# Side chain by side chain: a minibinder against PasA

The target is the PasA protein, or possibly one domain of it, and the binder is a 93-residue minibinder. The site is a mostly helical surface bordered by loops, mixing nonpolar patches with charges of both signs. The binder meets it with several beta strands and nearby loops.

Target sequence: MTPRGRTNQLLYQAELLLDVDPGDDEHAEARRMAAEEGALALVELALESLLREVTEHAHLERHDWRELLGAEVAGIAELQRLRELALRDDSWLAWLLPRLAALHEPDGVARRMPATAPGMIAVGSAAALAEELRDCLAQAKSEIASLRETSAEW

Starting binder sequence: GIYFLIINTPEKEMRKVQTQRLQDGSEAEAKLTRDSAGNLLLIALITNEKGESILLLVILELVEDTDEYRIYKGEEPYRDGMLYITATLYKNQ

Computed backbone of the complex, before any changes:
Amino acid sequence: MTPRGRTNQLLYQAELLLDVDPGDDEHAEARRMAAEEGALALVELALESLLREVTEHAHLERHDWRELLGAEVAGIAELQRLRELALRDDSWLAWLLPRLAALHEPDGVARRMPATAPGMIAVGSAAALAEELRDCLAQAKSEIASLRETSAEW
Amino acid sequence: GIYFLIINTPEKEMRKVQTQRLQDGSEAEAKLTRDSAGNLLLIALITNEKGESILLLVILELVEDTDEYRIYKGEEPYRDGMLYITATLYKNQ
């Protein structure tokens, strides 16, 4: 499968996972958290597939996003564009990278709802990650399409 | 080497990019954000004098919490040493 095809496949798989109904039994919160963290893990793989796609001519062995974005890798315009995009306030990448970092932390990214907090509106908080991730996926597809158009000219 | 990145900002403005020069002459463009778990993170684009840049993303830990402000600290490998980050968020500005 081409890097482009793999990136598209992973993004689609993340969307499918977010559509899985967590149900309403005693395991519903765990299933929702699994879908959210699983989808985010798939998006991380998609980001690394995108990095492979845009660095294909450099023949790199690894495409870890923290390594490629965080190291002085010489002269790859697409990486510089992605680094700058990550600093922009409204970009999908600026939203994504903090969540990818949190995914690798002991507590993870999915937030447990406080079940015993009377008077609190906790449901909106828990649902927000899935909604935000869907928005991120939509923006990522649009920005990736734009990136692919400009990369094809070189 | 030892490098310092210091951010002082009202909490409501923490996502605004601030620019400062590091001890090696590099320019750091940095902002703060929160992840879904509520951790404070630094995002910094550090550009050297040749125009080459790197992106750092550092989780900061709360070390002081007073009525007026919160102080967060973190550290990250940078070049031949460490970058030490201190962020002060003012609660009522």

All structures and binding effects here come from computation, not from experiment. Each round makes one mutation in the template, meaning the best design so far, and compares the variant with it.

## Strand 5 and the target's Leu87 patch

Round 1. Binder Leu57, on strand 5, rests against the target's Leu97 and Pro98 and has a backbone hydrogen bond to Arg66. What does L57F do?

Prediction: The variant is expected to be a weaker binder, so leucine stays. No reliable bound arrangement emerges, which leaves the new contacts unknown. Phenylalanine is also hydrophobic, but its rigid ring may fit this space poorly.

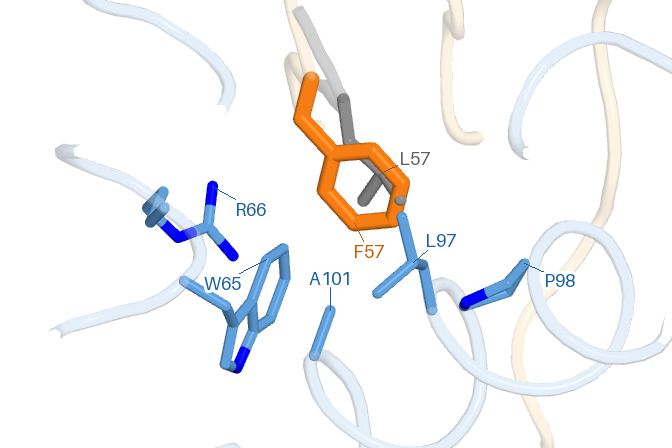
L57F near target Trp65, Arg66, Leu97 and Pro98, with the old side chain gray, the new one orange and target residues blue. Here and below, any dashes link polar atoms that lie close in one sampled model; the discussion ignores those that don't recur across predictions.

Round 2. Farther along the strand, binder Ile59 lies against target Glu105. How does I59K fare?

Prediction: Predicted affinity increases, and Lys59 joins the template. It forms a salt bridge with Glu105. The likely benefit is that an acidic group now has a positive partner where it had only hydrocarbon.

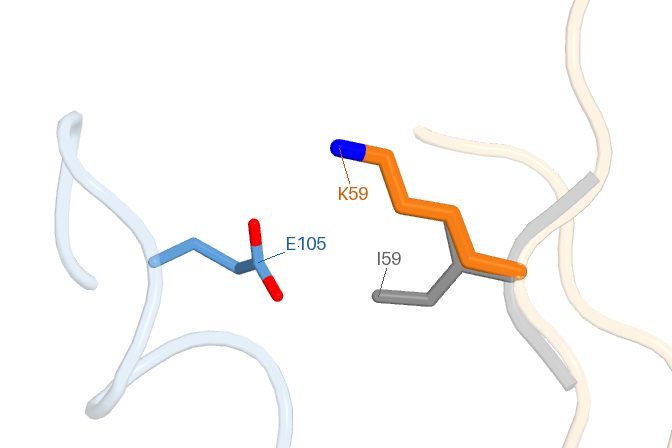
I59K beside target Glu105.

Round 3. Binder Glu29, on strand 3, leans on target Leu87. What happens when E29D keeps the charge but shortens the side chain?

Prediction: Predicted binding is far weaker, and the template is unchanged. The variant cannot be placed on the target with confidence. Glutamate's extra methylene group may be needed to reach Leu87.

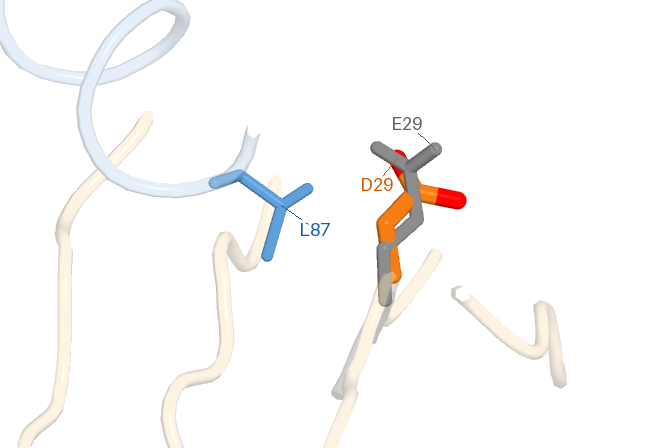
E29D beside target Leu87.

Round 4. What about E29Y, which replaces that same glutamate against target Leu87 with an aromatic ring?

Prediction: This variant is also predicted to bind much worse, with no dependable placement, so Glu29 stays. With both a shorter and a bulkier residue losing, the position may need glutamate's length and flexibility, although the Leu87 contact alone hardly explains such large losses.

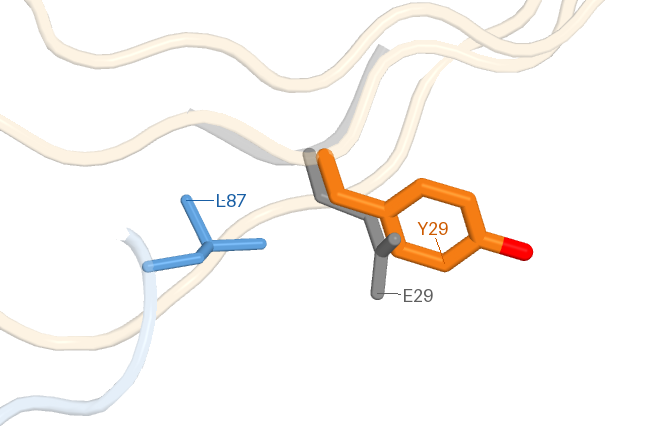
E29Y beside target Leu87.

## Along the target from Gln80 to Asp89

Round 5. Arg15, in a binder loop, only grazes target Asp89. Does reversing its charge with R15E matter?

Prediction: Predicted affinity is about the same, and the template keeps arginine. Glu15 also just brushes Asp89, probably too loosely for the charge to count.

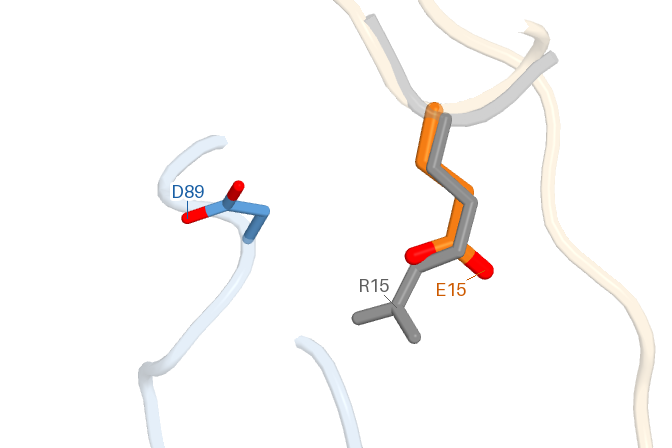
R15E near target Asp89.

Round 6. Binder Ser53, on strand 5, hydrogen-bonds to target Gln80 and has a backbone hydrogen bond to Arg83. What follows from S53Y?

Prediction: The modelled interaction gets much weaker, and serine is retained. There is no trustworthy complex to inspect. Both residues carry a hydroxyl, but tyrosine holds it beyond a large ring, plausibly overshooting Gln80 and crowding the helix.

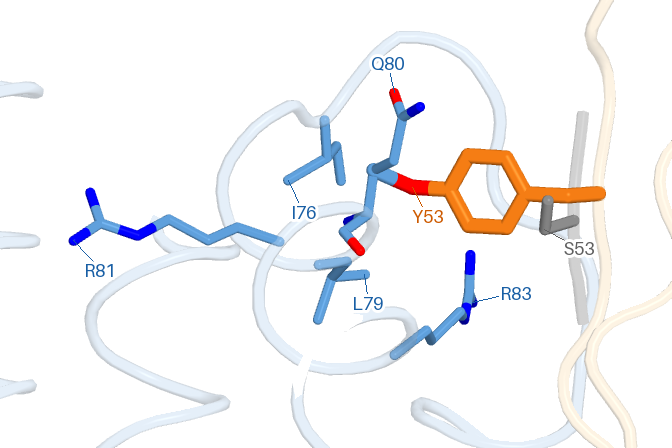
S53Y among target Ile76, Leu79, Gln80 and Arg83.

Round 7. Binder Leu45, on strand 4, nestles against target Arg83, Glu84 and Leu87. How does this mixed surface take L45E?

Prediction: Predicted affinity decreases sharply, no convincing bound position is found, and Leu45 remains. Glutamate could in principle pair with Arg83, but burying a charge beside Leu87 and the acidic Glu84 probably costs more.

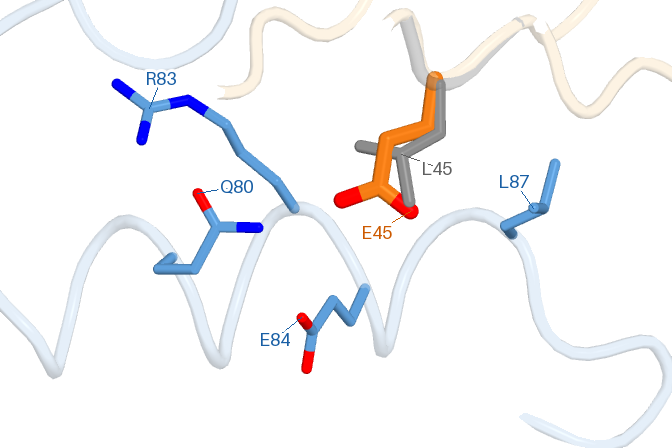
L45E overlaid on the template's pose, with target Gln80, Arg83, Glu84 and Leu87.

## The binder's loops and neighboring strands

Round 8. Binder Ser36 sits in a loop and skims target Arg99, Val109, Arg111, Arg112, Met113 and Leu129. What does the nonpolar S36L bring?

Prediction: Predicted binding hardly changes, and the mutation is set aside. Leu36 settles against Leu129, while binder Asp35 loses its contact with target Pro98. The two changes may offset each other.

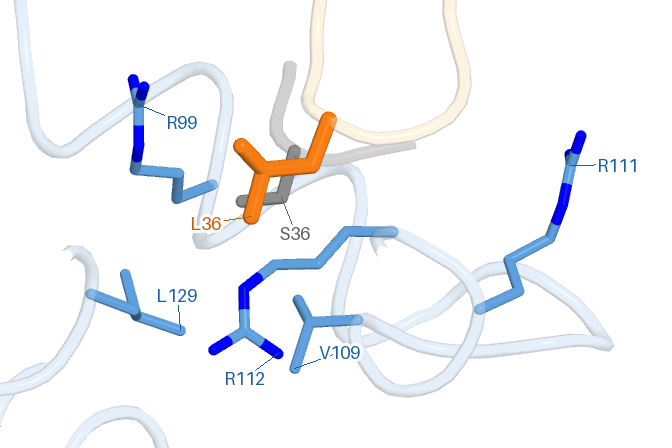
S36L among target Arg99, Val109, Arg111, Arg112 and Leu129.

Round 9. Next door, binder Ala37 lightly touches target Arg112, Met113 and Pro114. What if A37G removes its methyl group?

Prediction: The modelled interaction holds about steady, so alanine stays. Gly37 has no lasting target contact, and the methyl seems to contribute little. Elsewhere, binder Arg15 gains a salt bridge to target Asp89 and binder Asn48 a hydrogen bond to target Glu72, without a net benefit.

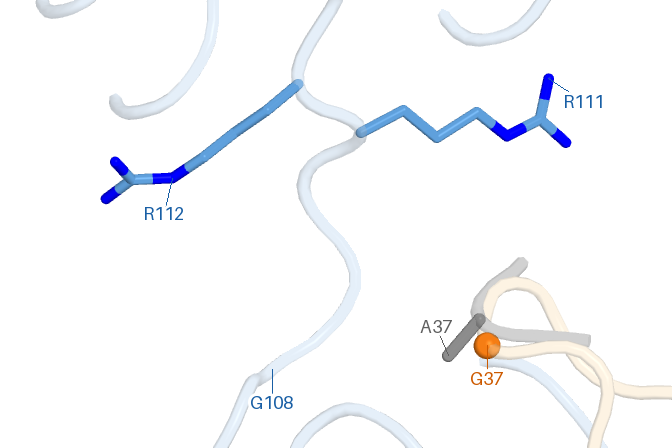
A37G near target Gly108, Arg111 and Arg112.

Round 10. In the current template, binder Leu57 contacts target Trp65, Leu97 and Pro98, and keeps its backbone hydrogen bond to Arg66. What is the effect of L57R?

Prediction: The variant is expected to be a far weaker binder and is dropped. Its position on the target is uncertain, but a charge is likely unwelcome in this nonpolar patch. Together with L57F, this suggests that both shape and hydrophobicity matter here.

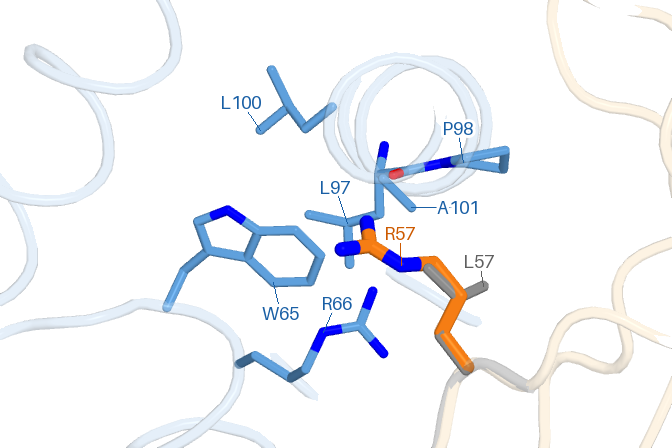
L57R overlaid on the template's pose, with target Trp65, Arg66, Leu97 and Pro98.

Round 11. Binder Asn48, on strand 4, makes only glancing contact with target Glu72. How does the similarly sized N48D compare?

Prediction: It is predicted to bind worse, so asparagine is kept. Asp48 puts a negative charge close to Glu72, and binder Leu57 loses its contact with target Pro98. Repulsion between the acids is the likely cause, perhaps shifting the binder slightly.

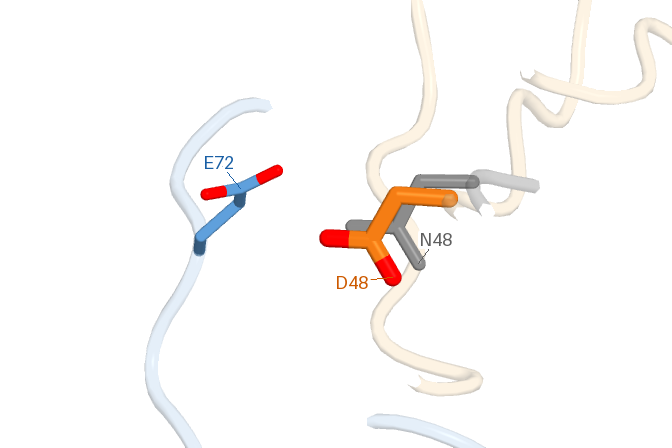
N48D beside target Glu72.

Round 12. Binder Arg15 is still at the edge of target Asp89's reach. Does R15H make a difference?

Prediction: Expected affinity stays roughly level, and arginine remains. His15 meets Asp89 just as faintly. Since arginine, glutamate and histidine fare alike, this position appears peripheral.

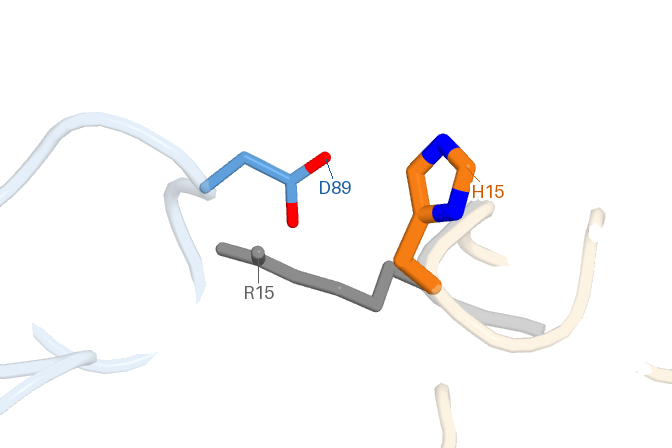
R15H near target Asp89.

## Around the target's Pro98 and Arg99

Round 13. Binder Leu41, on strand 4, sits against target Pro98. What happens with the much larger side chain of L41W?

Prediction: The modelled interaction gets stronger, and Trp41 is carried forward. It covers both Pro98 and Ala101. Nearby, binder Ser36 gains a hydrogen bond to target Arg99, while binder Asp35 loses contact with target Ala102. The small side chains on this helix face probably leave room for a broad ring to bury more surface.

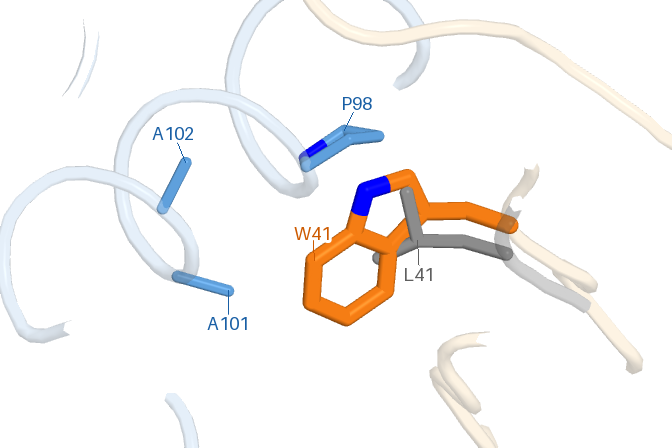
L41W with target Pro98, Ala101 and Ala102.

Round 14. Binder Ser36 now hydrogen-bonds to target Arg99. What does S36N change?

Prediction: The variant is predicted to bind better and becomes the template. Asn36 hydrogen-bonds to both Arg99 and Glu132 of the target. An amide can accept from arginine while donating to glutamate, which may explain why it helps where leucine, tried on an earlier template, does not.

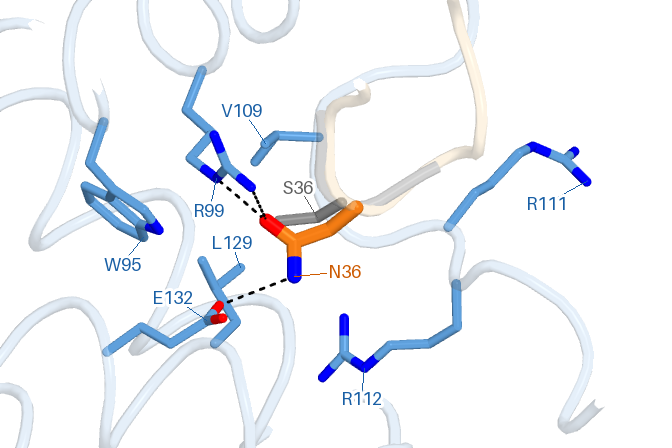
S36N among target Trp95, Arg99, Leu129 and Glu132.

## From the target's Leu87 to the Glu72 loop and beyond

Round 15. Binder Leu45 spans target Arg83, Glu84 and Leu87. How does the small, uncharged replacement in L45A fare?

Prediction: Predicted binding is weaker, and the template keeps leucine. Ala45 still touches Leu87 but no longer reaches Arg83 or Glu84. The loss is milder than with glutamate, suggesting that underfilling this spot costs less than putting an acid in it.

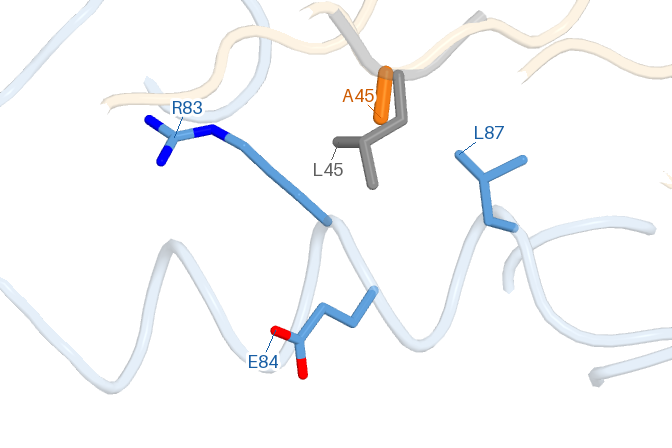
L45A with target Arg83, Glu84 and Leu87.

Round 16. Binder Ile54, on strand 5, lies along target Gly70, Ala71 and Glu72. What comes of the unbranched I54M?

Prediction: Modelled affinity is essentially unchanged, so isoleucine stays. Met54 keeps only the Glu72 contact. Meanwhile, binder Asn48 and Arg79 gain a hydrogen bond and a salt bridge, respectively, to Glu72, and binder Glu52 meets target Ala74. These additions may compensate for the lost packing.

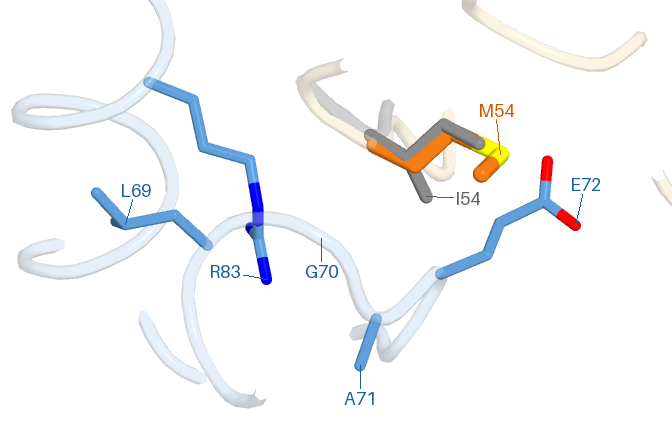
I54M alongside target Gly70, Ala71 and Glu72.

Round 17. Binder Glu52, also on strand 5, sits near the like charge of target Glu72. Does shortening it with E52D matter?

Prediction: The variant is expected to bind about as well and is not adopted. Asp52 now touches Glu72, to which binder Asn48 also gains a hydrogen bond. The acids remain close, so any repulsion presumably persists.

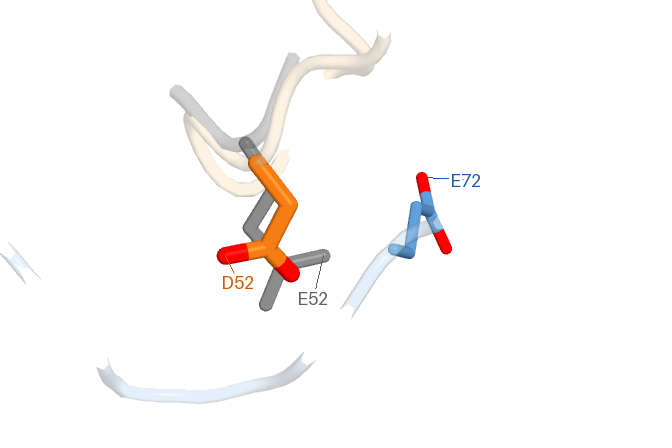
E52D beside target Glu72.

Round 18. Binder Gly74, on strand 6, has no consistent contact with the target. What does G74A do?

Prediction: There is little change in predicted binding, and glycine is kept. Ala74 likewise makes no stable contact, which probably explains the result. Binder Asp35 picks up a contact with target Arg99, to no evident advantage.

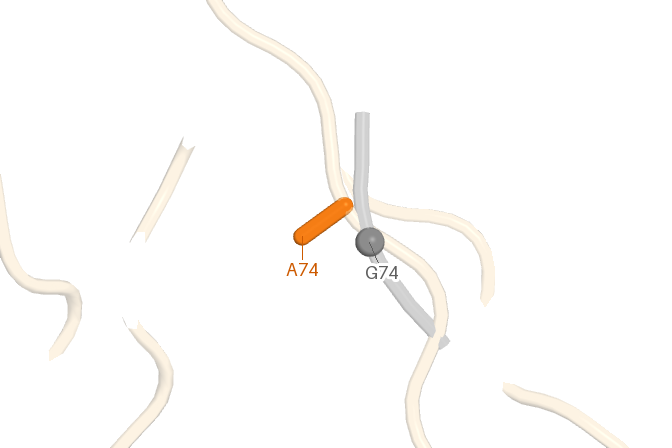
G74A, with no target residue close enough to be drawn.

## The whole interface

The best design of the series carries I59K, L41W and S36N. It is predicted to bind far better than the starting design, and its interface is modelled with confidence.

Final binder sequence: GIYFLIINTPEKEMRKVQTQRLQDGSEAEAKLTRDNAGNLWLIALITNEKGESILLLVKLELVEDTDEYRIYKGEEPYRDGMLYITATLYKNQ

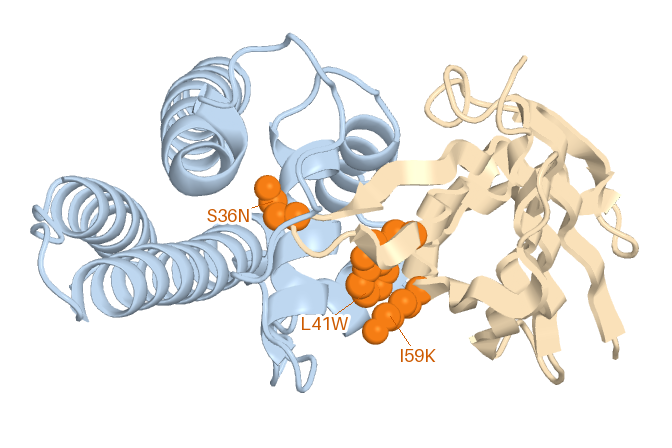
The final complex, with the target pale blue, the binder pale orange and the side chains from I59K, L41W and S36N as orange spheres.

The predictions favor a closely fitted nonpolar center. That means leucine at binder position 45 against the target's Arg83, Glu84 and Leu87, leucine at 57 against Trp65, Leu97 and Pro98, and tryptophan at 41 across Pro98, Ala101 and Ala102. Binder Leu55 and Lys31 add packing and hydrogen bonds to the target's backbone, though no round tests them.

Around that center, the predictions favor polar residues matched to their partners: lysine at binder position 59 for target Glu105, asparagine at 36 for target Arg99 and Glu132, and a small serine at 53 for target Gln80. Glutamate at 29, beside target Leu87, is preferred over both alternatives tried. Binder positions 15, 37, 52, 54 and 74 tolerate the mutations made there but gain nothing.

The changes to avoid in the binder, by these predictions, are an acid or a much smaller residue at 45, arginine or phenylalanine at 57, a bulky ring at 29 or 53, a shortened side chain at 29, and a new negative charge at 48 next to the target's Glu72.